A phenylalanine on a strand of the target lay beneath the first strand and helix of a 64-residue minibinder, with binder side chains gathered around its ring. The target was the phosphatidylethanolamine/phosphatidyl-N-methylethanolamine N-methyltransferase of Cyclonatronum. All structures here were computed, and each verdict on binding came from assessing those modelled interfaces, not from measurement.

Target sequence: MVRFLSEKVQQSSRPLRILELGPGTGTLTKAILRVIRPQDSLDLVEINPHFCRMLRREFRHPNMQVHYADLLEFNPEEKFDYIFSSIPYESIPEEVSKGMWEQKLKLCKPGGLISYYKYVNFNHFRCKFEKELVETCSIDRSFVIRNFPPAQLFTLRIGKEPEAAPAPVKLARKKNSKPRFMLTA

Starting binder: ELVIPAEELYAASREQFLAFVVDNRISIESAILLLNYWLQHNEGRDITEQDARDLRAYLEREYQ

This is the structural model for those sequences.
């Protein structure tokens, strides 16, 4: 999940601002901290106060901050270069999910990235706003296959001029591509 | 942890999809969900109960 973050850190001389939504016990937080530099910043937004205390105790970084807050009420002064979300959208009503997406888009810098998990089920996109956003902005999609249910990882690029719509054309790639079944773990 | 780009999963033939599932010993329930996505992309349809039963029977034989 942090591959694109690693690439962005390597390519950027300036400090990066990273946001993680719903870090829980910090499994992804640990991976993010291994990649970012001391001059980069990491903000964690967590609604569970027990997880907030755990995160503050377990992790150290010169520019890290844990916010006990709801995403919808989180209003920082500056936007982020990269947003990670572990919030489970599958149980969230469509209007709430749309509002959360609009807030994430507001918090993301032009040309910034958003990565998130979505558990695979029979009703993949209940939120039409999310579906359209993925169709137009996705730069990567992968299946994570370890336990039931499997998960899909999405990475979106936000608000930058999309080059000749590689995302829409890429999302339309079907079995017309050369058949390949590459099993790279 | 097994990760596959969605593009590569969708480019697989049905035979290659089944081989991927068997070779990685993917759980039957996960395989049924992945097959639904494969069918939606490659055949423009949802998985049926018969598709799910057929896949289950096949994998039960392969996983003995």

That phenylalanine was F143. The binder paired its backbone with target R141, F143 and I145, while its third helix lay against target loops carrying F122, H124, F148 and P150. Each candidate was compared with the parent sequence, the best design up to that point.

## Candidate 1: positions 16 and 29

With Q16->E in the second helix and E29->H in the third, predicted binding was essentially unchanged. Q16 had only grazed target P179 and F181, whereas the glutamate lay against target R173 in a shifted pose. Histidine kept the contact that E29 had made with target F148, but binder L34 lost target P150. The parent sequence stayed.

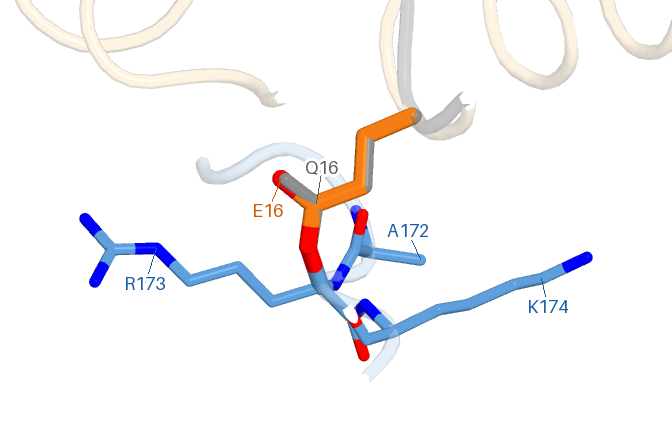
Q16->E near target A172, R173 and K174, with the old binder laid onto the new pose; the old side chain is gray, the new one orange and the target's residues blue. Here and below, any dashes link polar atoms that lie close in one sampled model; a bond that most other predictions lack is treated as absent in the text.

## Candidate 2: position 16

Q16->W was predicted to bind about as well as the parent sequence. The large ring reached target M182, and as the pose moved, binder L33 gained target V120. However, binder I4 stopped packing against target F143, and binder Y37 lost its hydrogen bond to target H124. Gains and losses may have cancelled, and the replacement was not kept.

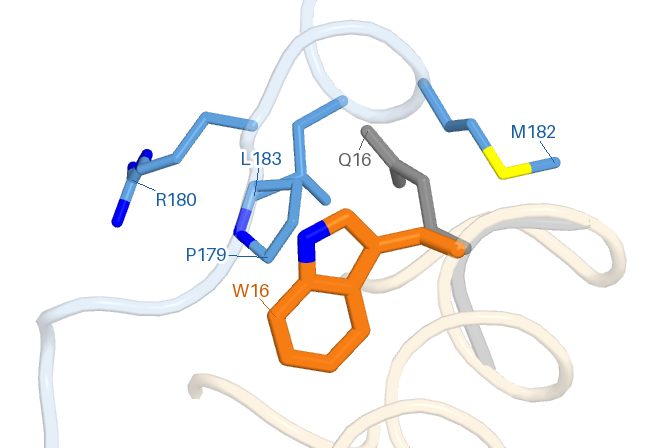
Q16->W near target P179, R180, M182 and L183, with the old binder laid onto the new pose.

## Candidate 3: positions 30, 33 and 41

The third-helix replacements S30->H, L33->H and H41->N were together predicted to bind worse. S30 had rested on target P150 and L33 on target N121, F122 and F148, while H41 had no lasting contact. The candidate could not be placed reliably, so its new contacts were unknown. Polar rings may have fitted poorly into this largely nonpolar patch, but no single replacement could be blamed.

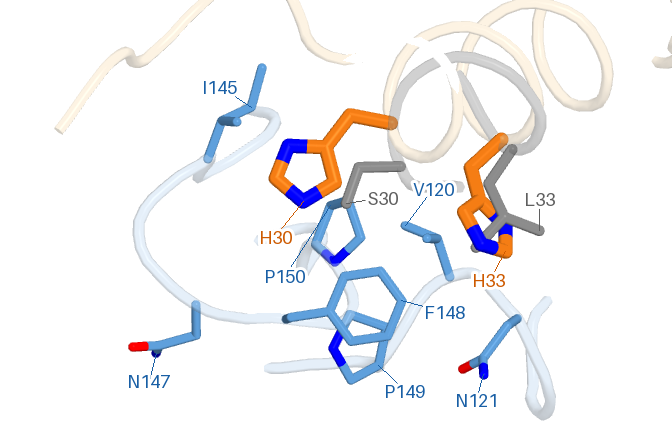
L33->H and S30->H among target V120, N121, I145, N147, F148, P149 and P150.

## Candidate 4: position 17

F17->T, in the second helix, gave a candidate predicted to bind worse. F17 had made no consistent contact with the target, and the variant's position was uncertain, so contacts did not explain the result. Possibly the phenylalanine supported the binder's own fold, since threonine is smaller and less comfortable in a helix.

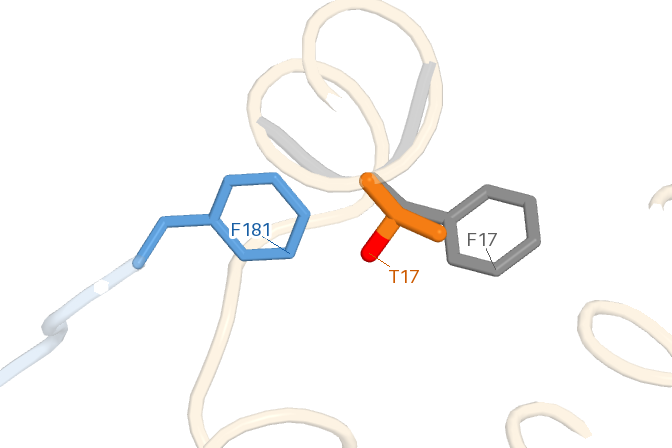
F17->T near target F181, with the variant laid onto the earlier design's pose.

## Candidate 5: positions 9, 26 and 42

Combining L9->I, I26->N and N42->W made predicted binding far worse. L9, in the first helix, had touched target F143, and I26, in a loop, had covered target I145. N42, in the third helix, had no regular partner. No dependable pose emerged. Putting a polar amide where two isoleucines had met was a plausible cost, although it was never tested separately.

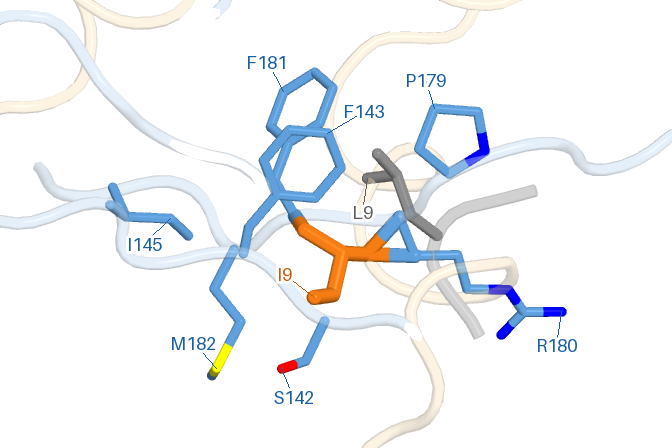
L9->I near target S142, F143, I145 and P179 through M182.

## Candidate 6: position 37

The Y37->E candidate was predicted to bind better. From the third helix, tyrosine had packed against target V120, H124 and F143 and hydrogen-bonded to H124 and the N121 backbone. Glutamate retained only the packing on V120 and F143 in this model, and binder I4 lost target F143 as the pose shifted. These contacts did not account for the gain, though a slimmer side chain may have let the helix settle more easily. This became the parent sequence.

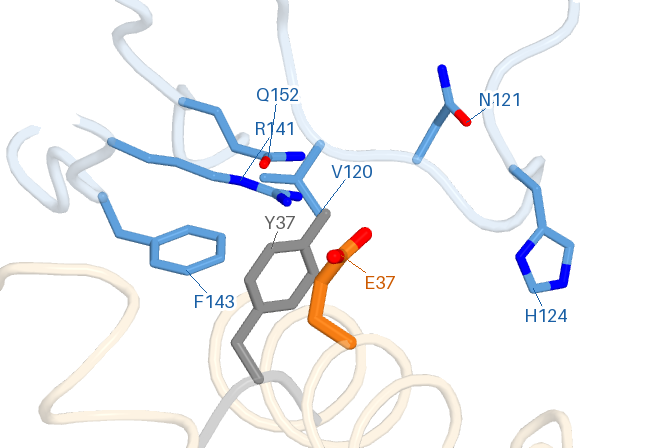
Y37->E among target V120, N121, H124, R141, F143 and Q152.

## Candidate 7: position 9

On its own, L9->I left predicted binding about level. Leucine had touched target F143 and F181 in the current parent sequence, and isoleucine kept only F143. Meanwhile binder Y10 gained a hydrogen bond to target Q152, and binder L33 reached target P150. The replacement was not adopted, but its tolerance here suggested that the other changes had mattered more in candidate 5.

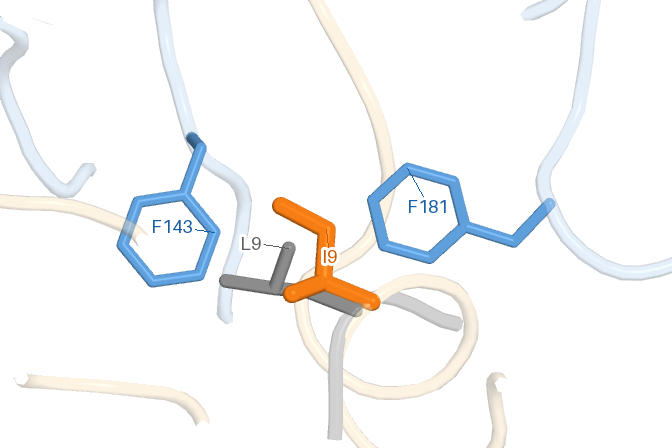
L9->I beside target F143 and F181.

## Candidate 8: position 6

A6->M, in the first helix, was predicted to bind better. Alanine had made a backbone hydrogen bond with target R141 and touched R141 and F143. Methionine preserved all this and extended to target S142, Q152 and F154. Its long, flexible, nonpolar side chain apparently covered surface on neighbouring strands that a methyl group could not reach. Binder I4 also regained target F143, binder L33 gained target P150, and binder E7 formed a salt bridge with target R141. The methionine was carried forward.

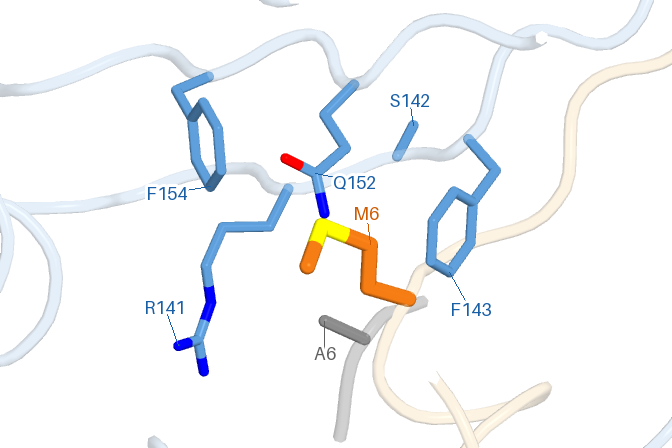
A6->M against target R141, S142, F143, Q152 and F154.

## Candidate 9: positions 6, 8 and 47

A candidate carrying M6->V, E8->K and I47->P was predicted to bind worse. Valine kept most of methionine's contacts but fell short of target F154. E8, in the first helix, had brushed target P179, R180 and F181, whereas lysine found no stable partner. The loop proline still touched target F122. The pose moved, costing the salt bridge of binder E7 and the contacts of binder I32 and L33 with target F122 and N121, respectively. Shortening position 6 was only one possible cause.

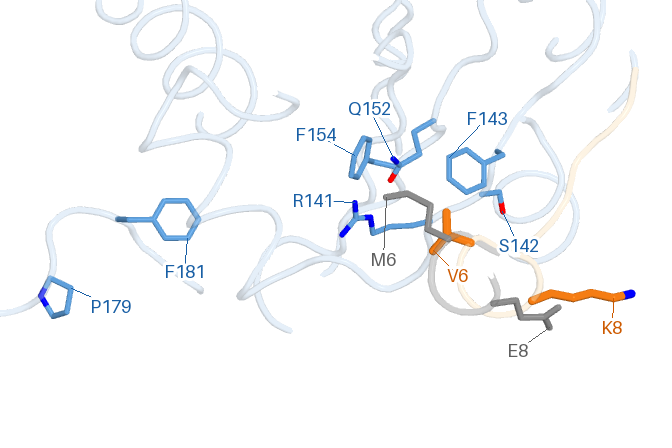
M6->V and E8->K near target R141, S142, F143, Q152, F154, P179 and F181.

## Candidate 10: positions 6, 27 and 40

M6->A, S27->M and Q40->M together made little difference to predicted binding. Alanine gave up target S142, Q152 and F154. In exchange, loop residue 27, previously unengaged, reached target F148, and third-helix residue 40 went from skimming target F122 and H124 to packing against H124. Other contacts were reshuffled as the pose shifted. Since methionine had outperformed alanine at position 6, the new methionines may have compensated for its removal. The parent sequence was retained.

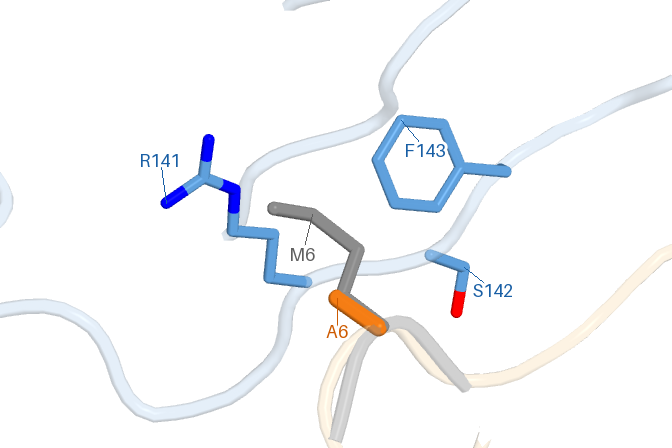
M6->A beside target R141, S142 and F143, with the old binder laid onto the new pose.

## Candidate 11: position 23

Predicted binding held steady with D23->S, in the second helix. Aspartate had scarcely met target M182, and serine made no persistent contact, consistent with a peripheral position. Binder E37, which in the parent sequence now packed against and hydrogen-bonded to target H124, lost both interactions without evident cost. The replacement was set aside.

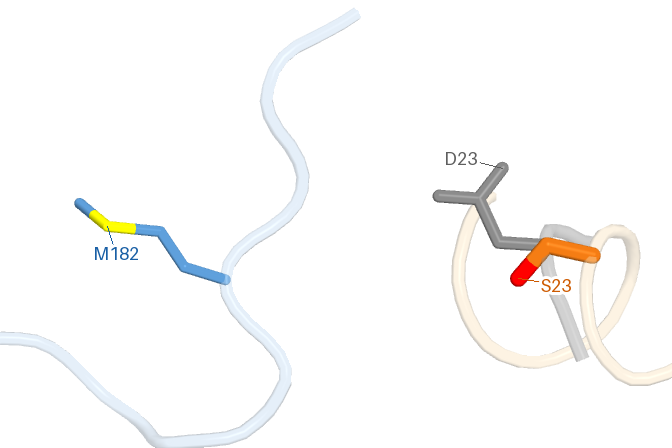
D23->S near target M182.

## Candidate 12: position 29

E29->I was predicted to bind far worse. Both side chains lay against target F148, but the pose shifted and binder E37 no longer packed against target H124. This hardly explained so large a drop. Histidine had been tolerated here in candidate 1, so negative charge did not seem essential; isoleucine's branching near the backbone or its lack of polarity may have been the difficulty.

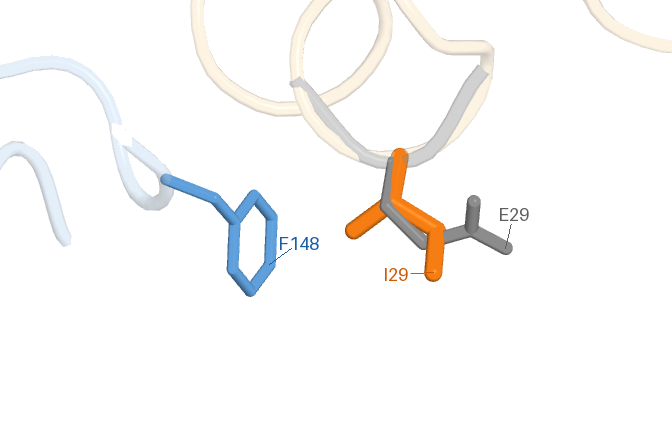
E29->I beside target F148.

## Candidate 13: positions 9 and 27

Pairing L9->F with S27->M produced a candidate predicted to bind better. Phenylalanine kept leucine's contact with target F143, though not F181, and methionine reached target F148 where serine had lacked a partner. Binder E7 lost its salt bridge to target R141. Both new side chains suited aromatic neighbours, but their contributions could not be separated. Both entered the parent sequence.

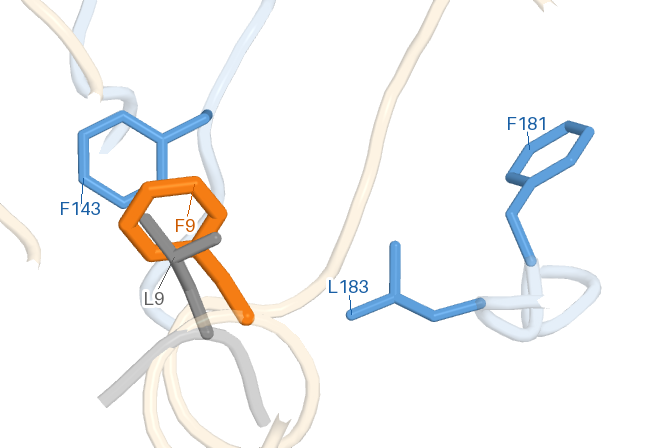
L9->F near target F143, F181 and L183.

## Candidate 14: positions 7, 12 and 40

With E7->D, A12->L and Q40->M, the binder was predicted to bind better. Aspartate lightly touched target R141, where E7 no longer had a firm contact, and leucine lost loop residue A12's faint contact with target L183. Q40 now hydrogen-bonded to and packed against target H124; methionine kept only the packing.

In the shifted pose, binder R14 hydrogen-bonded to the backbone of target R180 and F181, and binder W38 met F181, while binder E1 and I4 lost packing on the target strand. The benefit may therefore have been indirect. All three replacements were kept, with none individually credited.

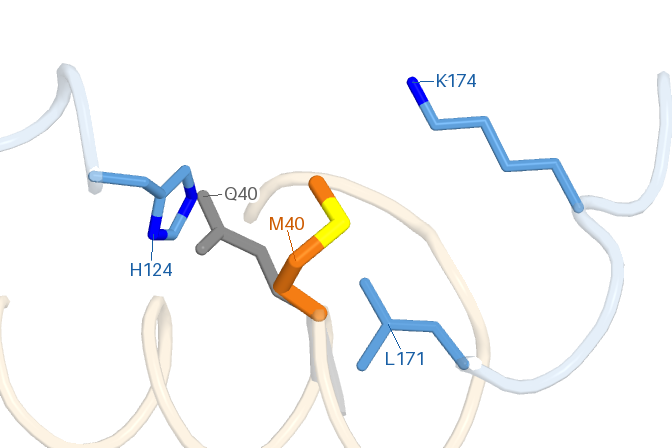
Q40->M near target H124, L171 and K174, with the old binder laid onto the new pose.

## Candidate 15: position 6

M6->S was predicted to bind worse. Serine added hydrogen bonds to target Q152 and the backbone of R141 and S142, but surrendered methionine's packing on S142, Q152 and F154. Binder R14 also lost its bond to target R180. Polar bonds, which must compete with water, apparently did not make up for the lost nonpolar coverage. Methionine stayed.

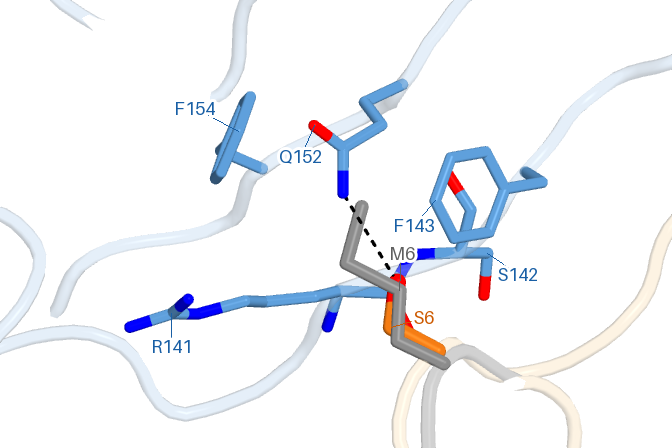
M6->S against target R141, S142, F143, Q152 and F154.

## Candidate 16: position 46

The loop replacement D46->R was predicted to bind much like the parent sequence. Aspartate's hydrogen bond to target H124 gave way to one from arginine to the target F122 backbone, and binder E1 regained target V144. Either charge seemed acceptable here, and the replacement was not taken up.

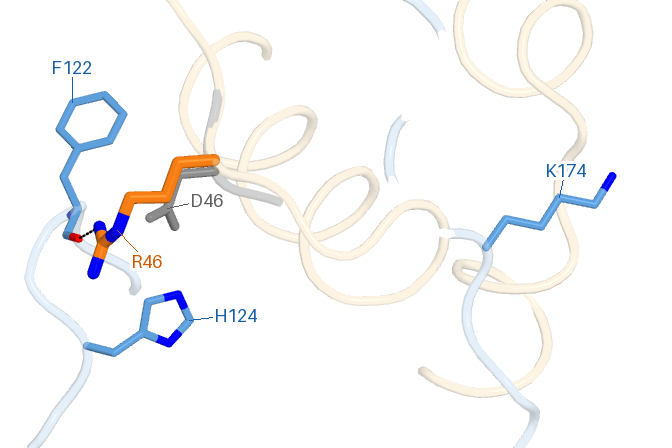
D46->R near target F122, H124 and K174.

## What the predictions favored

Candidate 14 was the best design overall, with a confidently modelled interface and far better predicted binding than the start. It carried A6->M, E7->D, L9->F, A12->L, S27->M, Y37->E and Q40->M.

Final binder: ELVIPMDEFYALSREQFLAFVVDNRIMIESAILLLNEWLMHNEGRDITEQDARDLRAYLEREYQ

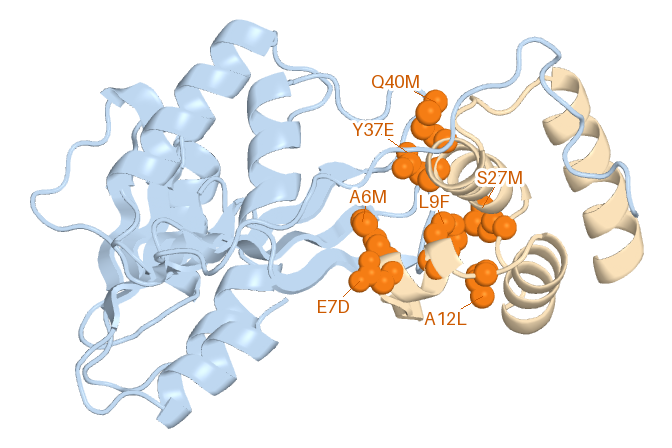
The final complex, with the target pale blue, the binder pale orange and side chains that differ from the start as orange spheres.

The predictions favored a binder whose residues 2, 4 and 6 paired with the target strand, and whose F9, Y10 and L34 surrounded target F143. The clearest side-chain preferences were a long, nonpolar methionine at position 6, reaching target F154, and glutamate over tyrosine at 37, which in the final model hydrogen-bonded to target H124 and Q152. Phenylalanine at 9 and methionines at 27, against target F148, and 40, against target H124, were favored only in combinations. Binder R14, F17 and W38, among others, held the target loop around F181.

The predictions argued against serine at binder position 6, threonine at 17 and isoleucine at 29. More tentatively, they favored keeping I26 and L33 nonpolar and S30 small, where the binder covered target I145, F122, F148 and P150.